The target is an OB-fold protein from an unclassified Dyella, possibly a single domain of it: MRALRSLVLALAMLSTTTVALAQETAPAVSLAQLGELYVKSGHIIPDGYLDQRVTVSAVVAEAAQRVGNEMLVTLTDATDKVKGHATIDRMSAAKAKSLHQGQVFSAVCTVEFSSNGPIALGDCDL

The starting design is an 80-residue minibinder: SRELRRRRKALKRALEELRPPLRRLLYELLANPGDREKQELFDELKRIHRELLRALREVEEEEARAAARRRARGGGGASA

In silico complex, binder last:
């Protein structure tokens, strides 16, 4: 064991490494926030969100499943109170297969009409 | 291209025309959640709406690629 202090200092110098491609061009919103809007608006997604592309953050509740021509991921918020269904864009299907329960979900999705249940998200691009 | 612009505009119009009946069905289903006939209609219209949104995004992506090709060739700007 030589110089553990040198290793710690080297890690601190790497803290400014940026992942510029992780910056989303779509406004950020959490599944919890969408659920709150849904309830406050009388179980209707407000027009300002409907059909809009947003960067959604959530937790994977169930691994991706194929449903017809599409891949579906079941989501929750961090408190397991708000449910979401994310239909995955075809070009992201391979990435979606690697998602597992409990994993942080972050994707650019279209906010869709939601009826009597989970927040509906479409064409999610991982 | 002129064809891509026409297709984009037609898709946007179709989406706008679908929104009022989808919203009306949603309000009706909130008032009567057990109405299977309305639920099935809502689900069908929602599927069509999603397909139109997907088509619109594909057209917009193709327009973006065409604009990038013109910029790379020094064409002076995006076509409108």
């Amino acid at each position: 064991m030589r110089a553990l202090r040198s290793l710690v200092l080297a890690l601190a110098m790497l803290s400014t490494t940026t992942v510029a491609l992780a910056q989303e061009t779509a406004p950020a919103v959490s599944l919890a926030q969408l659920g709150e809007l849904y309830v406050k608006s009388g179980h209707i997604i407000p027009d300002g969100y409907l059909d809009q592309r947003v960067t959604v953050s959530a937790v994977v509740a169930e691994a991706a499943q194929r449903v017809g021509n599409e891949m579906l991921v079941t989501l929750t918020d961090a408190t397991d109170k708000v449910k979401g269904h994310a239909t995955i864009d075809r070009m992201s299907a391979a990435k979606a297969k690697s998602l597992h329960q409990g994993q942080v979900f972050s994707a650019v999705c279209t906010v869709e009409f939601s009826s009597n249940g989970p927040i509906a998200l479409g064409d999610c691009d991982l | 291209s002129r064809e891509l612009r026409r297709r984009r505009k037609a898709l946007k119009r179709a989406l706008e025309e679908l929104r009022p009946p989808l919203r009306r069905l949603l309000y009706e289903l909130l008032a009567n959640p057990g109405d299977r006939e309305k639920q099935e209609l809502f689900d069908e219209l929602k599927r069509i709406h999603r397909e139109l949104l997907r088509a619109l995004r594909e057209v917009e992506e193709e327009e973006a690629r065409a604009a990038a090709r013109r910029r790379a060739r020094g064409g002076g700007g995006a076509s409108a």

The site spans strands and loops of the target. Its Ile44 and Phe113 offer hydrophobic surface, while its Asp47, Asp51, Glu70, Glu112 and Asp123 supply negative charge. Two binder helices lie against this patch, the first contributing positions 19 to 30 and the second positions 39 to 57.

All structures and binding effects here come from computation rather than experiment. Each round makes one or more swaps in the incumbent, the best design so far. Residues belong to the binder unless marked as the target's.

What does p.His49Gln do, given that this second-helix histidine hydrogen-bonds to target Asp51?

Prediction: Computed binding goes down sharply, and the starting design stays. The variant cannot be placed reliably on the target, so its contacts are unknown. Glutamine can form hydrogen bonds too, but its reach or flexibility may not suit this spot.

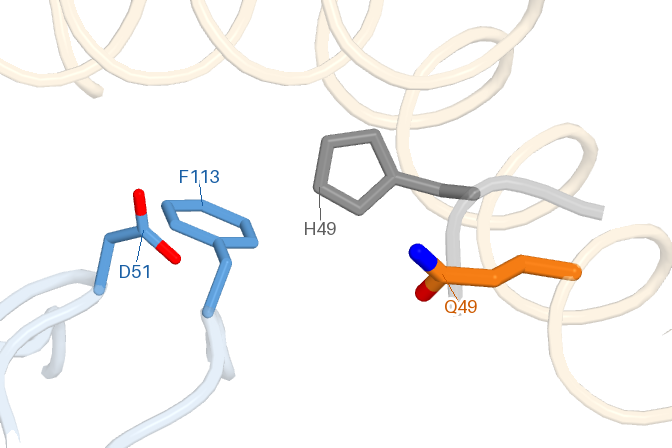
The swap p.His49Gln near target Asp51 and Phe113, with the old side chain gray, the new one orange and target residues blue. Each close-up shows one of several predicted models, with close polar atoms joined by dashes; some don't hold up in repeat predictions, and the text doesn't count them.

On the first helix, Arg19 forms a salt bridge with target Asp51 and Leu30 rests against target Ile44. What follows from p.Arg19Glu with p.Leu30Ile?

Prediction: The pair is predicted to be very damaging and is dropped. No dependable bound arrangement emerges. Facing an aspartate with glutamate probably turns attraction into repulsion, although the two swaps cannot be judged separately.

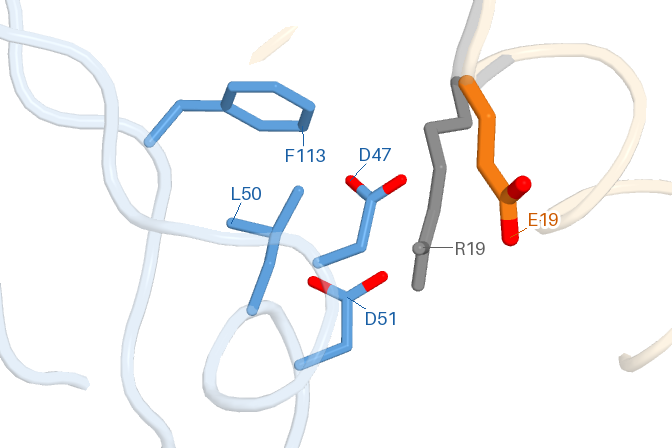
The swap p.Arg19Glu, overlaid on the earlier pose, near target Asp47, Leu50, Asp51 and Phe113.

How does p.Lys46Val fare, where the second-helix lysine lies against target Glu112 and hydrogen-bonds to the backbone of target Phe113?

Prediction: This variant is predicted to bind worse than the incumbent. Valine only grazes those residues. Short and nonpolar, it cannot make the backbone hydrogen bond, which is a likely reason for the loss.

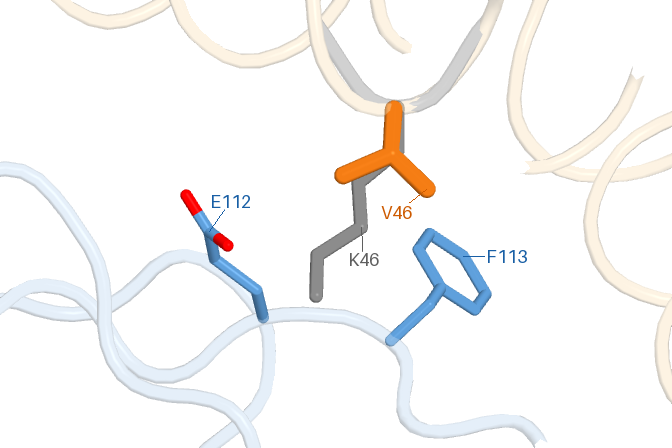
The swap p.Lys46Val beside target Glu112 and Phe113, with the old binder overlaid on the new pose.

What about p.Arg6Glu, p.Leu26Val and p.Gly77Arg together? Leu26, on the first helix, contacts target Ile44 and Ser115, while Arg6 on that helix and Gly77 in a loop have no lasting partner on the target.

Prediction: Predicted affinity increases greatly, and all three swaps enter the new incumbent. Val26 keeps the contact with target Ile44, and Arg19 now leans on target Phe113. Leu30 leaves target Ile44, Gln39 loses its hydrogen bond to target Ser115, and Glu6 and Arg77 remain unengaged. A smaller residue at 26 may let the helix settle differently, but no single swap can take the credit.

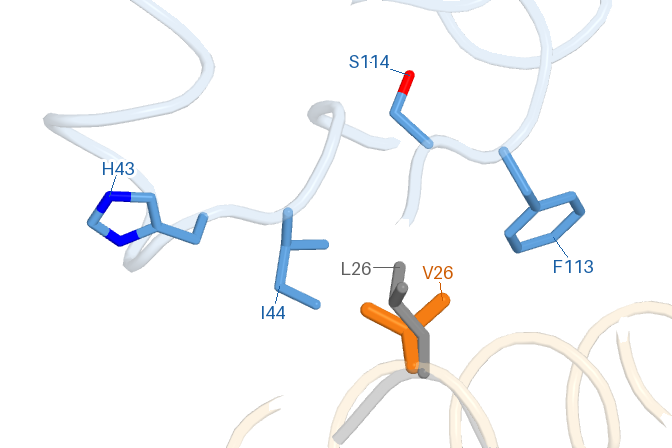
The swap p.Leu26Val near target His43, Ile44, Phe113 and Ser114, with the old binder overlaid on the new pose.

Arg57, on the second helix, forms a salt bridge with target Asp123 but also sits near the like charge of target Arg53. What comes of p.Arg57Asn?

Prediction: The variant is inferior by the score and is set aside. Asn57 holds no stable contact and the binder shifts, with Arg23 meeting target Ile44 and Lys46 losing its packing against target Phe113. The salt bridge seems to be worth more than the nearby repulsion costs.

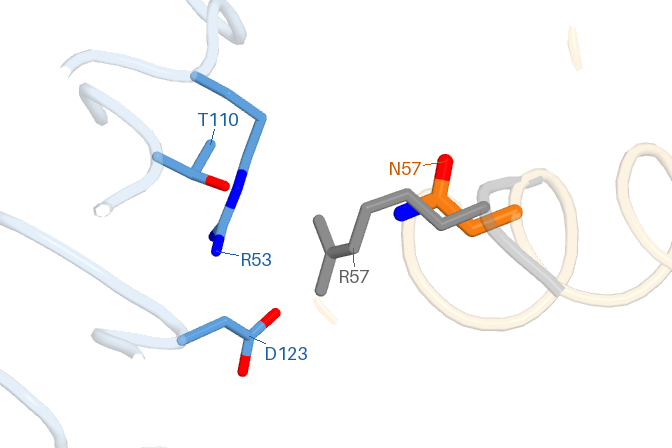
The swap p.Arg57Asn with target Arg53, Thr110 and Asp123.

What is the effect of p.Arg23Tyr, where the first-helix arginine pairs with target Asp47 and hydrogen-bonds to the backbone of target Ile45?

Prediction: Computed binding hardly moves, so the incumbent stands. Tyrosine hydrogen-bonds to target Asp47 and lies against target Leu50 and Phe113. Meanwhile Arg19 loses touch with target Phe113, and Lys46 loses a salt bridge to target Glu112. The gains and losses may cancel.

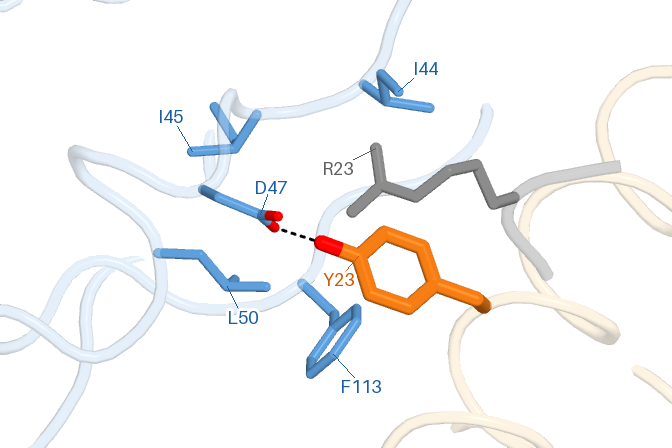
The swap p.Arg23Tyr among target Ile44, Ile45, Asp47, Leu50 and Phe113.

Val26 touches target Ile44, while Lys46 bridges to target Glu112 and bonds to the backbone of target Phe113. How do p.Val26Ala and p.Lys46Arg compare?

Prediction: They are predicted to be tolerated, with no gain, and are not kept. Ala26 skims target Ser114 and Ser115, and Leu29 gains contact with the latter. Arg46 rests on target Glu112 and Ala120 and preserves the backbone bond, suggesting that another long, positive hydrogen-bond donor can stand in for lysine.

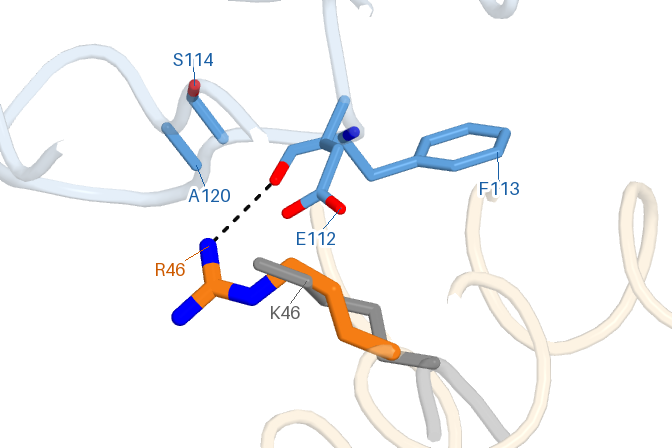
The swap p.Lys46Arg with target Glu112, Phe113, Ser114 and Ala120.

What if p.Leu30Gln, p.Lys46Val and p.His49Gln share a round? Leu30 now touches target His43, Lys46 engages target Glu112 and Phe113, and His49 meets target Asp51 and Phe113.

Prediction: Predicted affinity decreases steeply, leaving the incumbent in place. There is no trustworthy complex to inspect. The swaps at 46 and 49 each hurt alone and could account for this, so little can be concluded about Gln30.

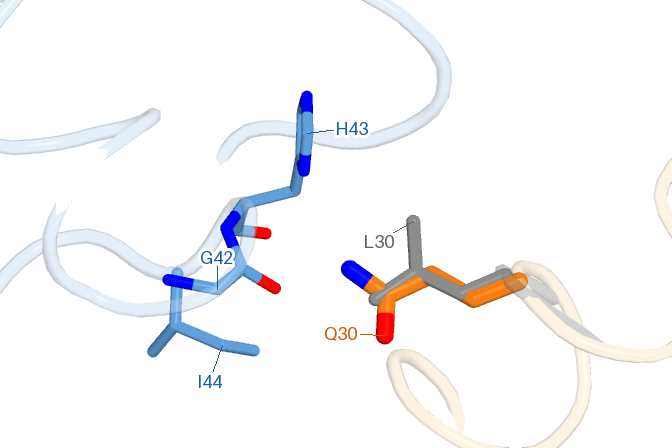
The swap p.Leu30Gln, overlaid on the earlier pose, near target Gly42, His43 and Ile44.

Leu22 and Phe42 meet target Phe113 from different helices, and Phe42 also contacts target Ser115, which Gln39 just brushes. What do p.Leu22Phe, p.Gln39Lys and p.Phe42Trp bring?

Prediction: The trio is predicted to bind far worse and is discarded. Its position on the target is uncertain. Two larger side chains may crowd target Phe113, though the new lysine could also contribute.

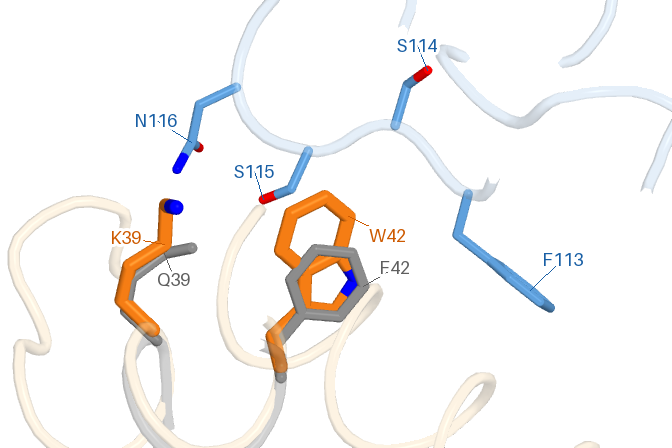
The swaps p.Phe42Trp and p.Gln39Lys, overlaid on the earlier pose, beside target Phe113, Ser114, Ser115 and Asn116.

Does p.Arg36Ala matter, at a second-helix position with no persistent target contact?

Prediction: By the score the two designs are about level, and the incumbent is retained. Alanine does not engage the target either, so the arginine appears dispensable for the interface.

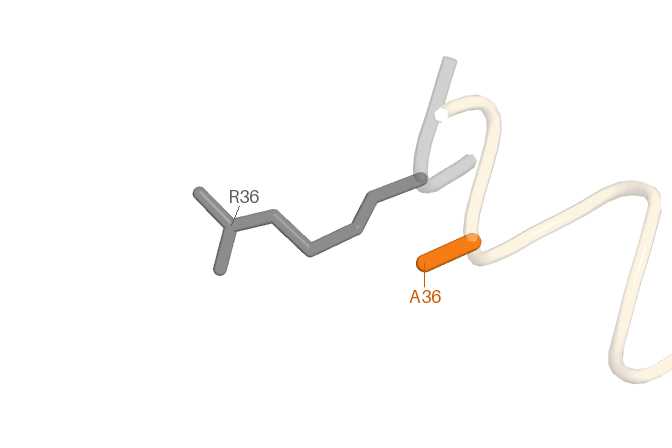
The swap p.Arg36Ala, with no target residue close enough to draw.

And p.Leu15Ile, at a first-helix position that also lacks a regular target partner?

Prediction: Computed binding goes up, and Ile15 joins the incumbent. It makes only glancing contact with target Asp51, too little to explain the gain.

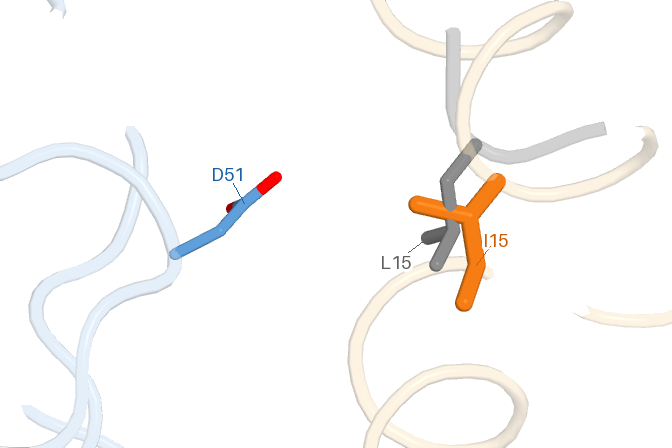
The swap p.Leu15Ile near target Asp51.

With Leu30 against target His43, and Lys46 bonded to target Glu112 and the backbone of target Phe113, what happens with p.Leu30Lys and p.Lys46Tyr?

Prediction: This design is far inferior by the score, and neither swap stays. Lys30 still touches target His43 and bonds to the backbone of target Gly42. Tyr46 contacts target Glu112 and Phe113 and hydrogen-bonds to the glutamate, but lacks lysine's charge and backbone bond. That loss is a plausible cause, though Lys30 may share the blame.

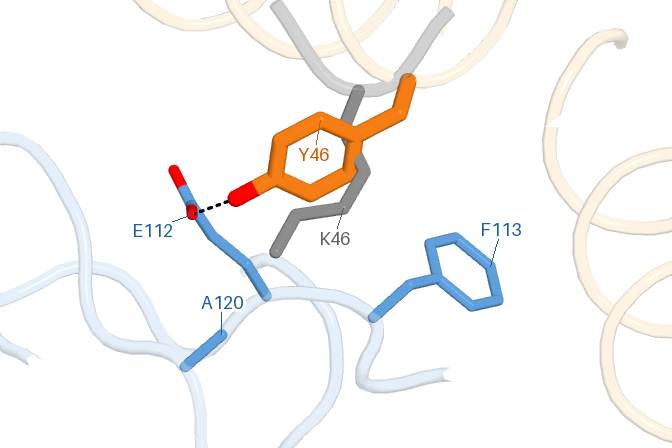
The swap p.Lys46Tyr with target Glu112, Phe113 and Ala120.

How do p.Phe42Leu and p.Arg50His fare on the second helix? Phe42 lies against target Phe113 and Ser115, while Arg50 forms salt bridges with target Glu70 and Glu112 and touches target Thr87 and Asp123.

Prediction: Together they are predicted to be highly damaging, and the incumbent holds. Leu42 scarcely reaches the old partners, and His50 offers the glutamates hydrogen bonds in place of salt bridges. Contacts elsewhere rearrange, with Leu30 leaving target His43 and Leu53 meeting target Thr110. Thinner packing and weaker charge pairing may both contribute.

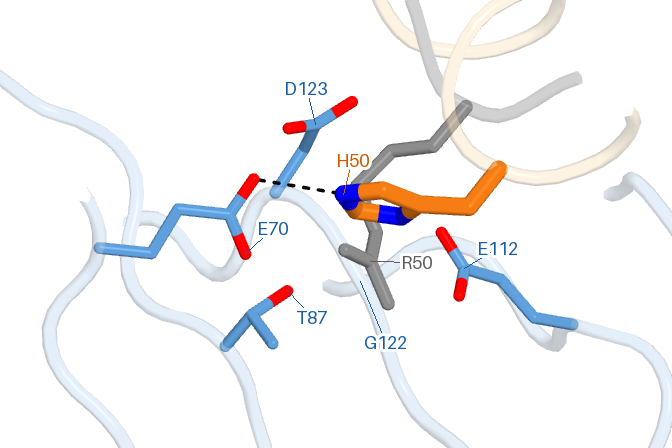
The swap p.Arg50His among target Glu70, Thr87, Glu112, Gly122 and Asp123.

What does p.Leu30Ala do on its own, shortening the side chain that rests on target His43?

Prediction: Predicted affinity is essentially unchanged, and the swap is not adopted. Ala30 lightly brushes target Asn116. Arg23 picks up target Phe113 as His49 lets go of it, and Val26 gains contact with target Ile44. Leucine's bulk here seems to add little that cannot be replaced.

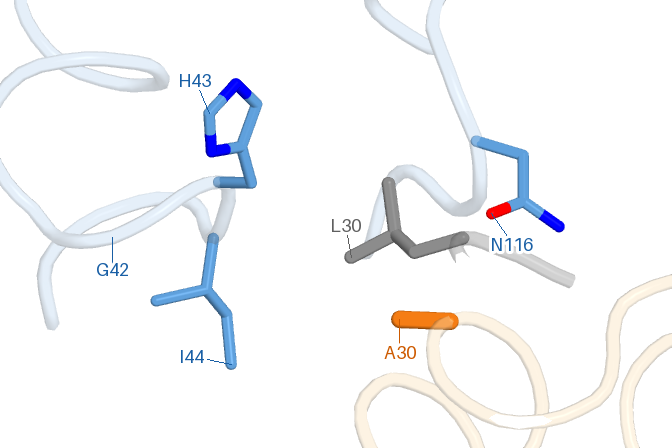
The swap p.Leu30Ala near target Gly42, His43, Ile44 and Asn116.

Arg57, still beside target Arg53, now hydrogen-bonds to target Thr110 as well as pairing with target Asp123. What is the result of p.Arg57Gln?

Prediction: Computed binding goes down, so arginine remains. Gln57 finds no lasting partner, and although the first helix gains some packing, Lys46 and His49 lose theirs against target Phe113. As with asparagine, a neutral amide probably lacks the reach and charge to hold target Asp123.

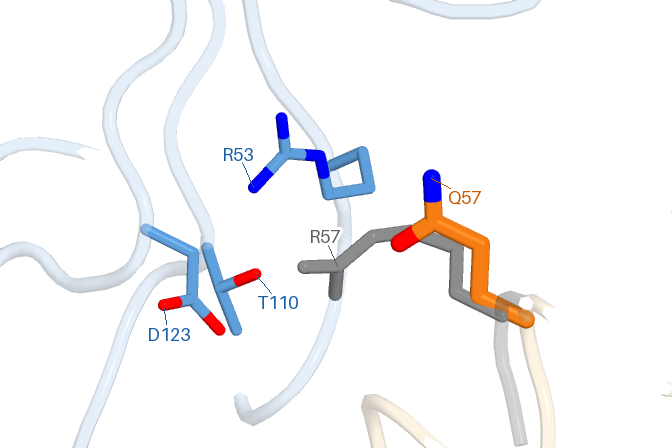
The swap p.Arg57Gln with target Arg53, Thr110 and Asp123.

What about p.His49Asn, where the histidine bonds to target Asp51 and nestles against it and target Phe113?

Prediction: Asparagine is predicted to be tolerated, about matching the incumbent without replacing it. It keeps the hydrogen bond, though neither it nor Lys46 now packs against target Phe113. Asparagine can place a polar nitrogen about as far from the backbone as histidine's nearer ring nitrogen. That may explain the contrast with the longer glutamine, which was tried in earlier designs.

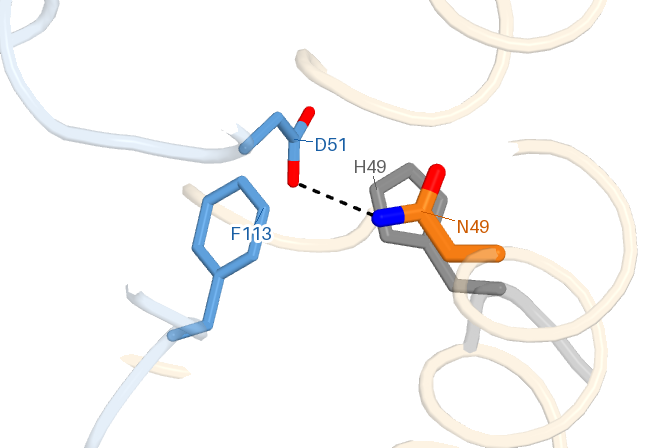
The swap p.His49Asn beside target Asp51 and Phe113.

How does p.Lys46Met compare, given lysine's packing, its salt bridge to target Glu112 and its backbone bond to target Phe113?

Prediction: Methionine is predicted to bind worse and is not carried forward. It still lies against both residues but makes neither polar interaction. Among other adjustments, His49 loses target Phe113 and Arg50 loses target Thr87. Since methionine is close to lysine in size, the charged, hydrogen-bonding tip is probably what counts.

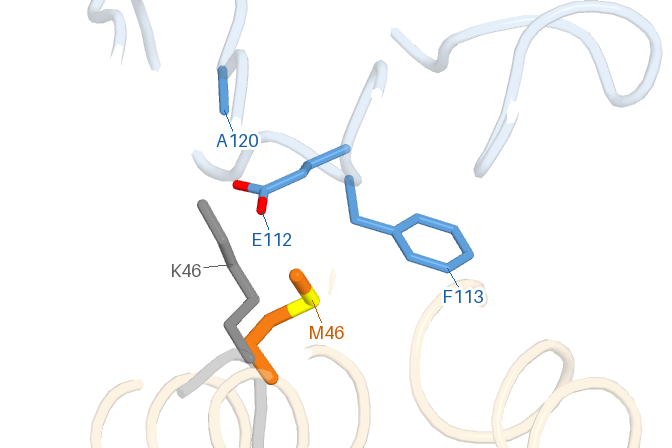
The swap p.Lys46Met with target Glu112, Phe113 and Ala120.

Arg23 forms a salt bridge with target Asp47, and Leu30 leans on target His43. What follows from p.Arg23Ser with p.Leu30Gln?

Prediction: The pair is superior by the score and becomes part of the incumbent. Ser23 gives up the salt bridge and only skims target Phe113, while Gln30 hydrogen-bonds to the backbone of target Gly42 and His43. An amide may suit this loop better than leucine does, but neither swap was tried alone.

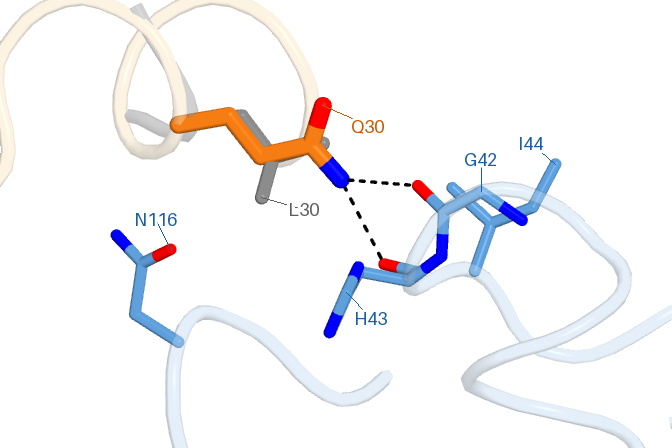
The swap p.Leu30Gln near target Gly42, His43, Ile44 and Asn116.

What do p.Leu22Glu and p.Arg50His do, when Leu22 sits against target Phe113 and Arg50 pairs with target Glu70 and Glu112?

Prediction: Predicted affinity decreases greatly, and the incumbent stays. No convincing placement is found. A likely reading is that adding an acid beside an aromatic ring while removing a positive charge suits this acidic site poorly, though the share of each swap is unknown.

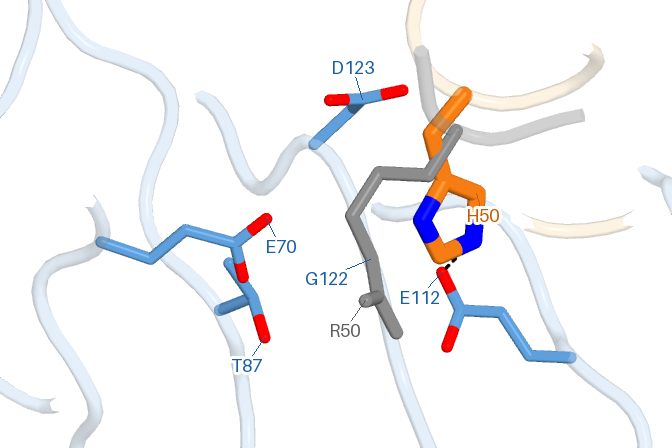
The swap p.Arg50His with target Glu70, Thr87, Glu112, Gly122 and Asp123.

The best design overall carries p.Arg6Glu, p.Leu15Ile, p.Arg23Ser, p.Leu26Val, p.Leu30Gln and p.Gly77Arg. It is predicted to bind far better than the start, with a confidently modelled interface. Its sequence is: SRELRERRKALKRAIEELRPPLSRLVYELQANPGDREKQELFDELKRIHRELLRALREVEEEEARAAARRRARGGGRASA

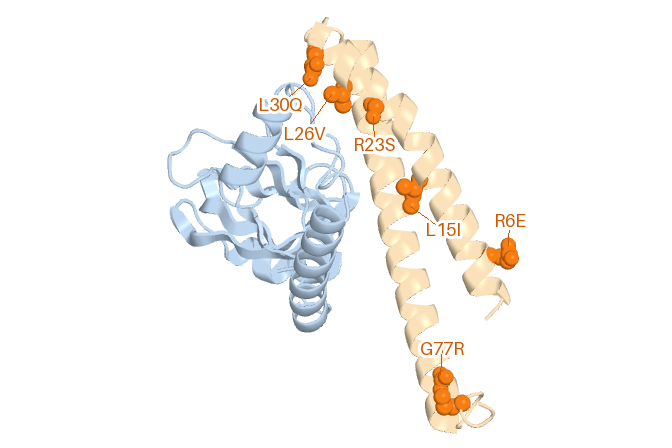
The whole final complex, with the target pale blue, the binder pale orange and side chains that differ from the start as orange spheres.

What, then, does this target want from a binder?

The predictions favor long, positive side chains facing its acidic strands: Arg19 at target Asp51, Lys46 at target Glu112, Arg50 at target Glu70 and Glu112, and Arg54 and Arg57 at target Asp123. Single swaps support this most directly at 46 and 57. Position 46 does best with a side chain that also bonds to the backbone of target Phe113, as lysine and arginine do. At 49, histidine or asparagine supplies the hydrogen bond to target Asp51.

The favored packing has Leu22 and Phe42 around target Phe113, with the unvaried Tyr27 on target Ile44 and Leu53 on target Asp51. Elsewhere the first helix is more permissive. Isoleucine is preferred to leucine at 15, while Ser23, Val26 and the backbone-bonding Gln30 are favored as parts of combinations.

The predictions argue against uncharged residues at 46, glutamine at 49 and neutral amides at 57. With less certainty, since the swaps came in groups, they also disfavor acids at 19 or 22, histidine at 50, and resizing the hydrophobic pair at 22 and 42.